Student: The target is ribosomal RNA large subunit methyltransferase H from Alphaproteobacteria.

Target sequence: MKITIGAIGRARGGPEAVLLENFKKRITAWPVRVREFELRRKVAADRISDLEGELLLSAVPDGAHVVVLDETGKLTTSAGLAKNMVDLQDQGYRNLVFLIGGANGHADAVRARANRITAFGRNTWPHLLMRALLVEQIYRAQQIIARHPYHRP

Starting minibinder: SNDTDAEVAAAAEFARRFLDIVMRLTRSAVALGGGDRASYRQVQRYFVGYLRRRLRAAERAGQRRVARLYREAIAKLNRFFDEFLRANFGN

Folding the sequences together gives this model.
């Protein structure tokens, strides 16, 4: 199963590399790729979410399981995420996609595509913090699975 | 002050959670053996800079209690990084 993190905004190679890359290089259970998107031109404020949503959805392969990160979503634990990832693998999903929106939140089309809408609390965080936190949680899920396999051959 | 009790409580909760997450991720990253003093100073500048933008917005809005919470959060975060860098990379 391949993991793609689609995110609005560019990290510019700064502090993201310290936090995110440290965890990302330790994830060996799944290939993890981060894709960054941004609007290249000024647009009307009421169109920002829709156009950002189109960019995010362009990163979603057919048949992918899509998790949308949103403060209105279901709160999750590291153990809950680990179980969900095992279940998705057992169901034969080839692609797991996490979507992180911009400051204006997610478009209706992004929410409609989501198989799950998940939160890491009820606050809107800076996008670099969200990315590092997500990758750290995927790393924790790997460690949980490695310590406590749920089934035997 | 141009802030309500509800706005002050929301800012306090945000600041508390922000500091907790940044400190936890930073400790976890160094425990995995990544980064050096200079790279963690970049992390510090990024997150302190984020809090400074929220501080400036509160000041422009005349929200004195919210602004004080962000000044305190910035001071705590700077103290954390000073102690963290000393503990992990020497004086």

Tutor: All structures and outcomes here are computed predictions about the binding interface, not measurements.

Student: Real talk, is Ala29→Leu in the binder bad news for binding?

Tutor: Yes, predicted binding suffers badly. Ala29, on the binder's first helix, rests against the target's Phe23. With leucine, no reliable binding arrangement emerges, perhaps because the larger side chain has no room.

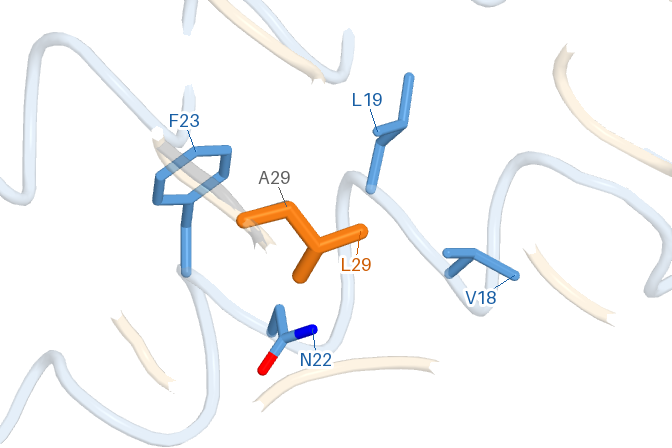
Ala29→Leu overlaid on the parent's pose near target Asn22 and Phe23, with the old side chain gray, the new one orange and target residues blue. In every panel, a dashed line is a polar contact in that particular model; only those that persist from model to model count as bonds in the text.

Student: True or false: with Val22→Ile, the binder no longer binds as well as the parent sequence.

Tutor: False; it is predicted to bind about as well. Val22, on the first helix, meets the target's Leu129, which the similarly hydrophobic isoleucine only grazes. We keep valine.

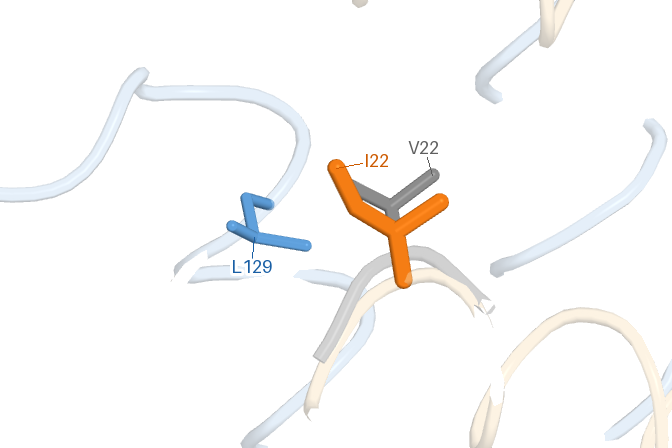
Val22→Ile beside target Leu129.

Student: True or false: together, Leu25→Tyr, Thr26→Ser and Leu32→Phe change binding very little.

Tutor: False; predicted binding deteriorates sharply. On the first helix, Leu25 nestles among the target's Phe23, Ala132, Leu133 and Glu136, Thr26 skims its Leu19, and Leu32 lies against its Phe23, Arg26 and Tyr139. The mutant has no dependable pose, and we cannot yet blame any single substitution.

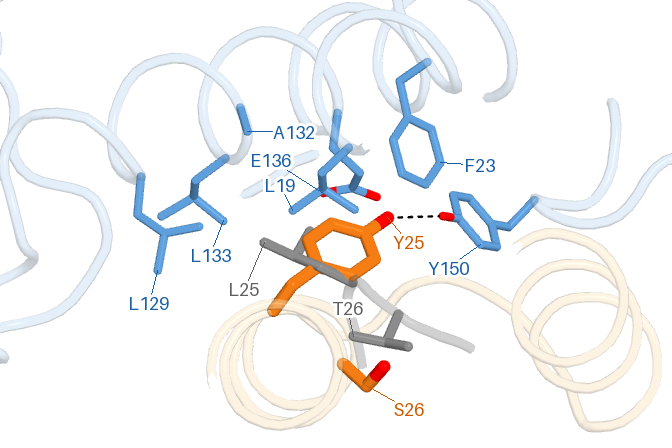
Leu25→Tyr and Thr26→Ser near target Leu19, Phe23, Leu133 and Glu136.

Student: Is Leu32→Arg bad news?

Tutor: Yes, computed binding is far worse. Arginine keeps the contact with the target's Phe23 and the backbone hydrogen bond to its Arg26, but loses its Tyr139. It also brings a positive charge close to that Arg26, so repulsion is a likely cause.

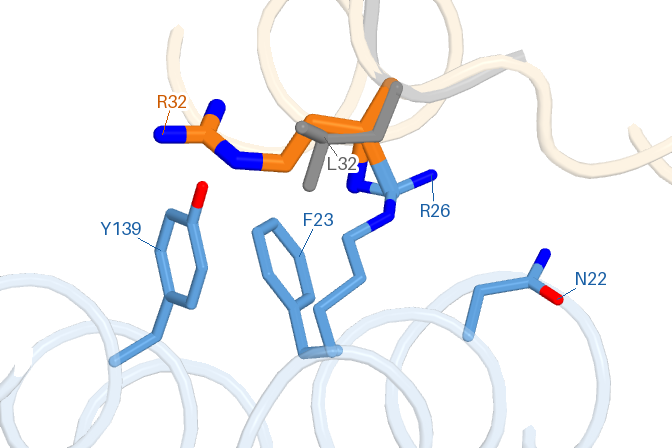
Leu32→Arg near target Phe23, Arg26 and Tyr139.

Student: True or false: with Leu25→Phe, the binder no longer matches the parent sequence.

Tutor: True, it is predicted to bind far less well. Leucine's fit between the target's Phe23 and Leu133 gives way to no credible complex. Phenylalanine is hydrophobic too, so shape probably matters, and the earlier tyrosine may have had the same problem.

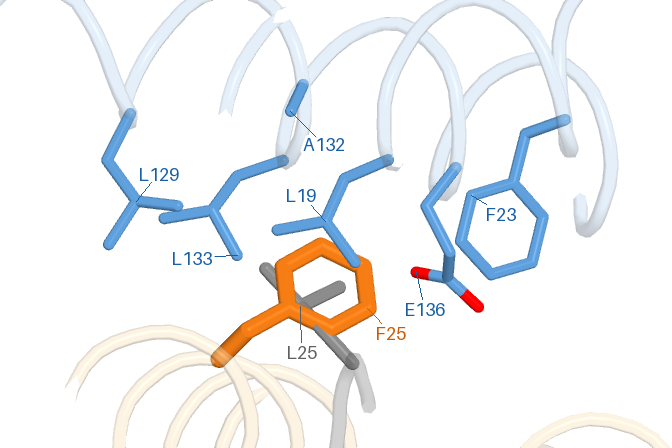
Leu25→Phe among target Phe23, Ala132, Leu133 and Glu136.

Student: True or false: Phe14→Met, Arg17→Phe and Tyr46→Trp together make little difference.

Tutor: False; modelled binding drops steeply. Phe14 covers the target's Asn123 and Trp125, whereas methionine just brushes Asn123. Phe17 retains the target's Trp125 and adds its Phe120 and Gly121. On the second helix, Trp46 keeps the target's Pro15 but loses its Leu128. Packing also thins at binder positions 22, 40 and 43. The losses seem to outweigh the gains, though no one substitution is isolated.

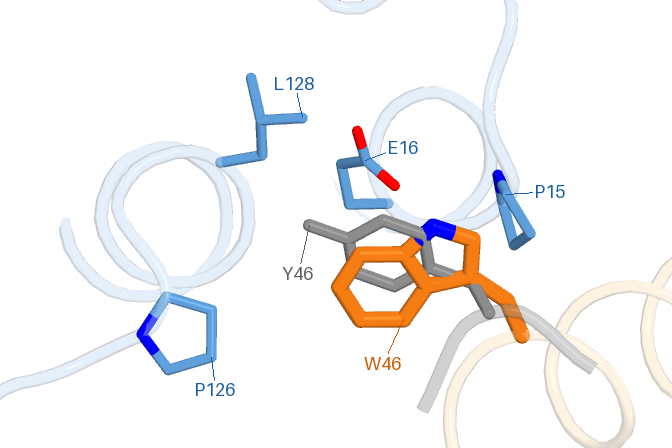
Tyr46→Trp near target Pro15, Pro126 and Leu128.

Student: Does Leu32→Phe alone spell trouble?

Tutor: No, good news: predicted binding rises. The ring keeps leucine's partners and reaches the target's Tyr150, plausibly suiting this aromatic patch, while contacts elsewhere rearrange. That points to the other substitutions as the problem in the earlier triple mutant. Phe32 joins the parent sequence.

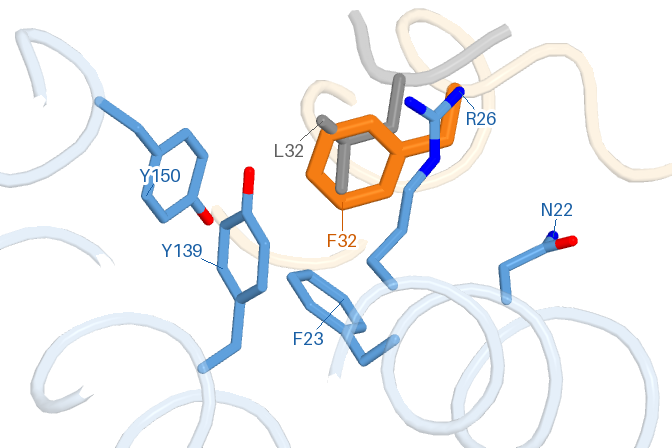
Leu32→Phe near target Phe23, Arg26, Tyr139 and Tyr150.

Student: True or false: with Ile21→Asn, the binder falls behind the new parent sequence.

Tutor: False; it is predicted to bind better. Ile21, on the first helix, touches the target's Trp125, Leu129 and Leu133. Asparagine keeps only the leucines, while binder Tyr46 regains the target's Pro15. These contacts don't readily explain why a polar residue helps here. We carry Asn21 forward.

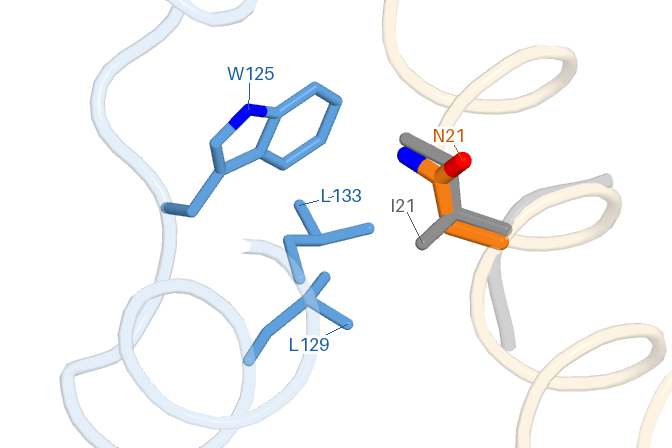
Ile21→Asn near target Trp125, Leu129 and Leu133.

Student: True or false: combining Asn21→Met, Val43→Trp and Tyr46→Phe changes binding very little.

Tutor: False; computed binding deteriorates greatly, with no trustworthy pose. In the parent sequence, Asn21 meets the target's Leu129 and Leu133, Val43 sits against its Pro15, Val18 and Leu19, and Tyr46 hydrogen-bonds to its Leu128 backbone. Tryptophan may crowd the interface and phenylalanine lacks tyrosine's hydroxyl, but the effects cannot be separated.

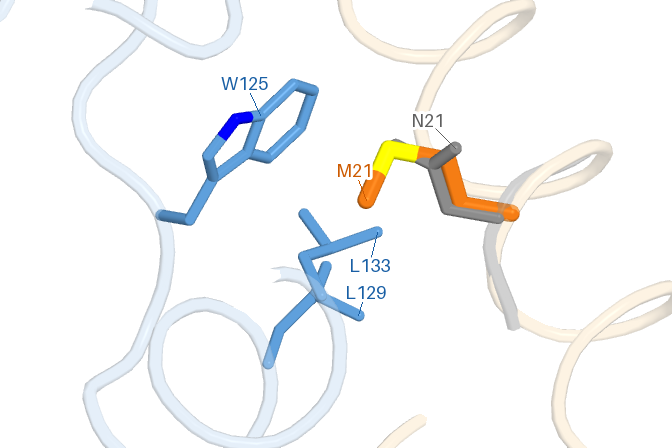
Asn21→Met overlaid on the parent's pose near target Trp125, Leu129 and Leu133.

Student: Real talk, does Tyr50→His hurt binding?

Tutor: No, the prediction is neutral. Either ring can lie against the target's Pro126 from the second helix. Binder Ala29 loses a backbone hydrogen bond to the target's Asn22, apparently at little cost. The parent sequence stays unchanged.

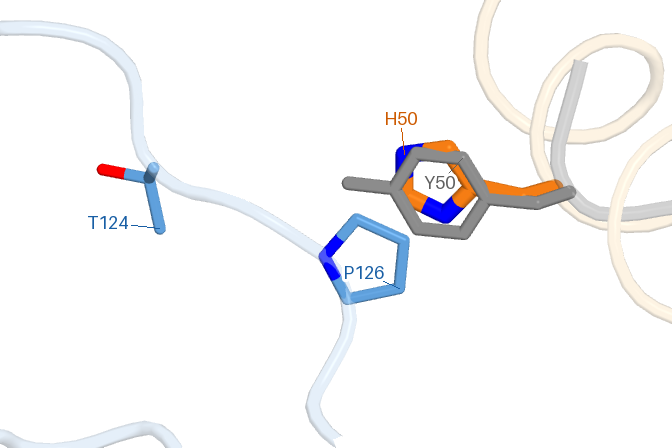
Tyr50→His near target Thr124 and Pro126.

Student: True or false: with Arg17→Glu, Gln42→Ala and Tyr50→His, the binder no longer binds as well.

Tutor: False; predicted binding improves. Glu17 keeps the target's Trp125 and adds a hydrogen bond to its Asn123. Ala42, on the second helix, touches the target's Glu16 as well as Pro15, and His50 stays on its Pro126. Since His50 alone is neutral, the gain may come from the new hydrogen bond, a closer fit at alanine, or both. All three enter the parent sequence.

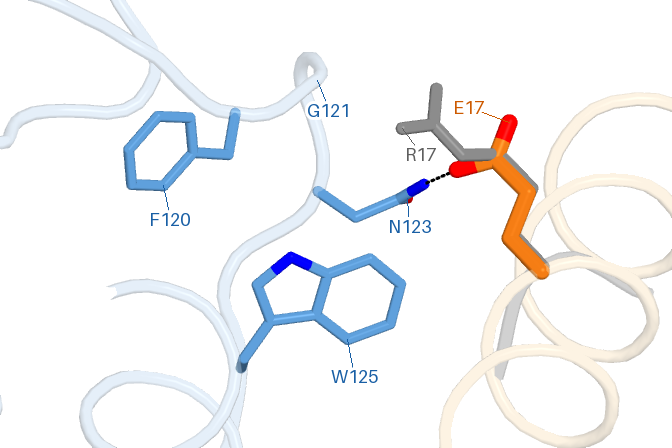
Arg17→Glu near target Asn123 and Trp125.

Student: True or false: Glu17→Lys, Tyr40→Trp and Tyr46→Asn leave binding much the same.

Tutor: False; modelled binding is far worse, and the binder shifts position. Residue 17 leaves the target's Asn123 and Trp125 for a salt bridge with its Glu16, and residue 40 moves from the target's Val18 to its Arg140. Tyr46's hydrogen bonds to the target's His127 and Leu128 backbone give way to one from Asn46 to its Asn22. The new contacts apparently cannot replace the original fit.

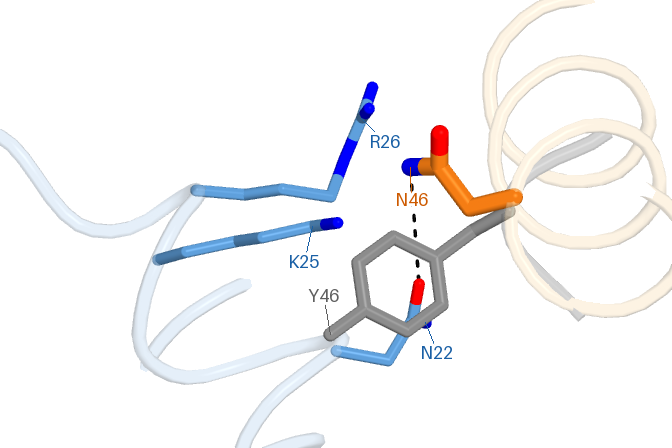
Tyr46→Asn near target Asn22, Lys25 and Arg26, with the parent binder overlaid on the new pose.

Student: Is Phe32→Ala bad news for binding?

Tutor: No, predicted binding is about the same. In the current parent sequence, Phe32 contacts the target's Asn22 and Arg26 but no longer the aromatic patch. Alanine merely grazes those two and the target's Lys25. The ring seems dispensable in this setting, though we retain it.

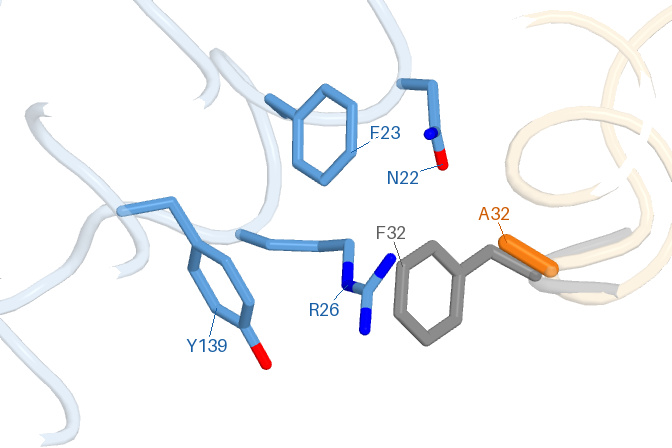
Phe32→Ala near target Asn22, Phe23 and Arg26.

Student: True or false: with Leu25→Lys, the binder no longer binds as well as the parent sequence.

Tutor: True, it is predicted to bind much less well, with no convincing pose. Leu25 now touches the target's Leu19 alongside its earlier partners. Burying a charge in this largely hydrophobic pocket is probably costly, even with the target's Glu136 nearby.

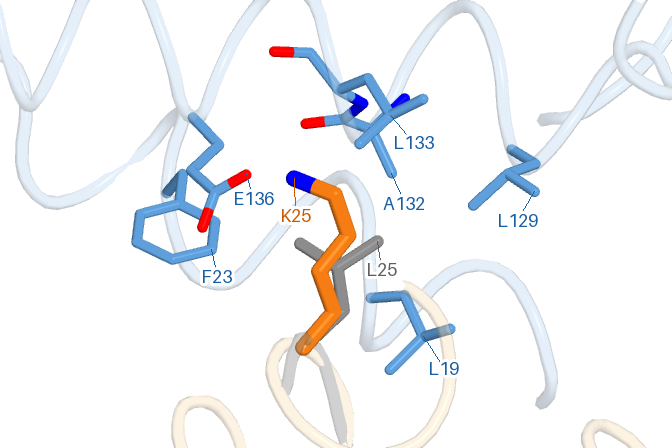
Leu25→Lys overlaid on the parent's pose among target Leu19, Phe23, Leu133 and Glu136.

Student: True or false: Ser39→Phe changes binding very little.

Tutor: False; computed binding falls sharply. Ser39, on the second helix, touches the target's Pro15, and phenylalanine adds its Val18 and Leu19. However, binder Phe18, Val22 and Ala29 lose the target's Pro126, Leu129 and Asn22, respectively. The added bulk may lever the first helix away.

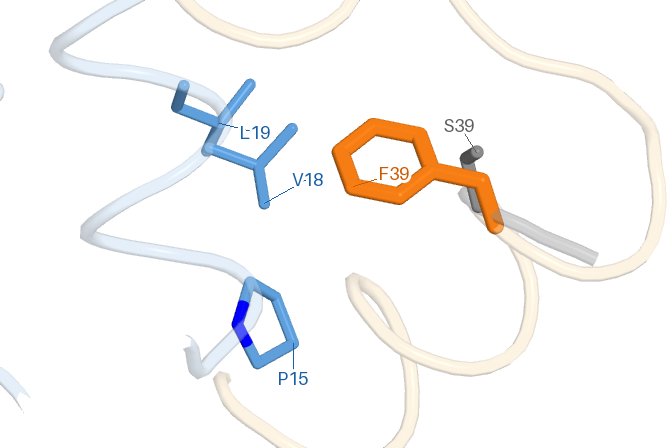
Ser39→Phe near target Pro15, Val18 and Leu19, with the parent binder overlaid on the new pose.

Student: And is Val43→Phe bad news?

Tutor: Yes, predicted binding suffers greatly. Valine meets the target's Glu16 and Leu19, and phenylalanine trades Glu16 for Pro15. Binder Ala29, Ser39 and Ala42 also lose contacts, suggesting that the ring is too large for a close fit.

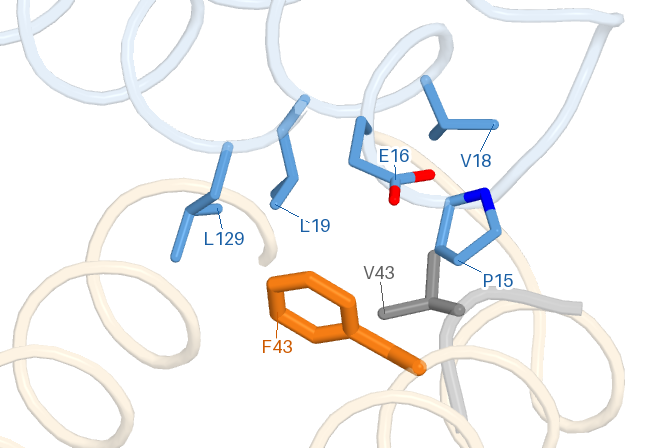
Val43→Phe near target Pro15, Glu16 and Leu19.

Student: True or false: with Phe18→Val, the binder falls short of the parent sequence.

Tutor: True, modelled binding is far weaker. From the first helix, Phe18 spans the target's Trp125, Pro126 and Leu129, while valine reaches only Trp125. Binder Val22 also loses the target's Leu129. Valine is probably too small to fill this hydrophobic space.

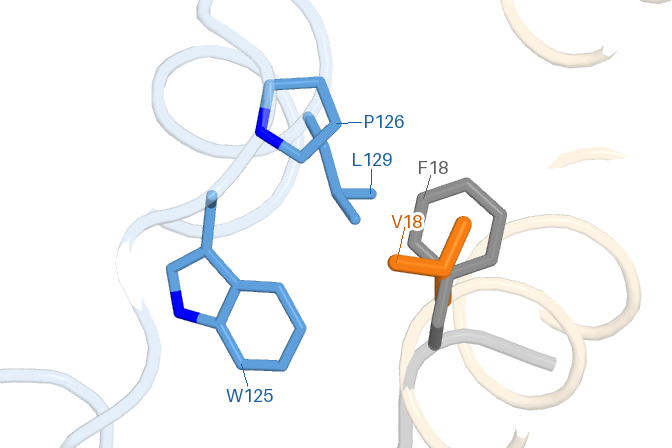
Phe18→Val near target Trp125, Pro126 and Leu129.

Student: Which design is best overall?

Tutor: The one carrying Arg17→Glu, Ile21→Asn, Leu32→Phe, Gln42→Ala and Tyr50→His. It has a confidently modelled interface and is predicted to bind far better than the starting design.

Final sequence: SNDTDAEVAAAAEFAREFLDNVMRLTRSAVAFGGGDRASYRAVQRYFVGHLRRRLRAAERAGQRRVARLYREAIAKLNRFFDEFLRANFGN

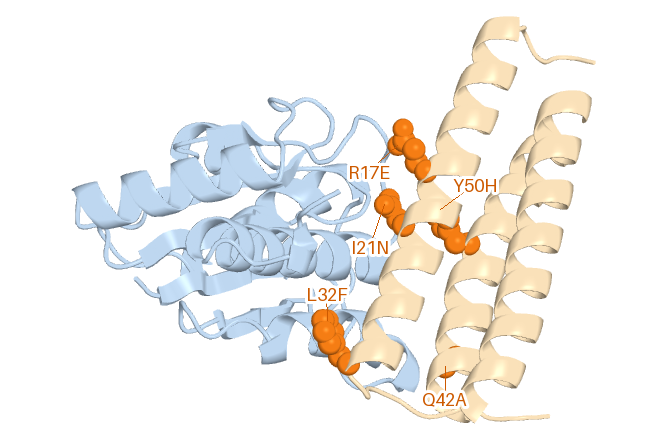
The final complex, with the target pale blue, the binder pale orange and side chains that differ from the start as orange spheres.

Student: So what does this target want from a binder?

Tutor: The predictions favor two helices with closely fitted hydrophobic side chains. On the first, they favor leucine at 25, in the pocket by the target's Phe23 and Leu133, and a large ring at 18, across its Trp125, Pro126 and Leu129. Binder Phe14 and Glu17 cover the target's Asn123 and Trp125, and binder Arg24 pairs with its Glu136, though none of these three is changed alone. Asparagine is preferred to isoleucine at 21.

On the second helix, the best design uses compact residues at 39, 42 and 43 against the target's Pro15 to Leu19 stretch. Binder Tyr46 and Phe47 meet the target's Pro126 and Leu128, with Tyr46 adding backbone hydrogen bonds. There is some freedom at binder positions 22, 32 and 50.

The predictions argue against aromatic rings or lysine at 25, bulk at 29, 39 or 43, shrinking Phe18, and a positive charge at 32 beside the target's Arg26.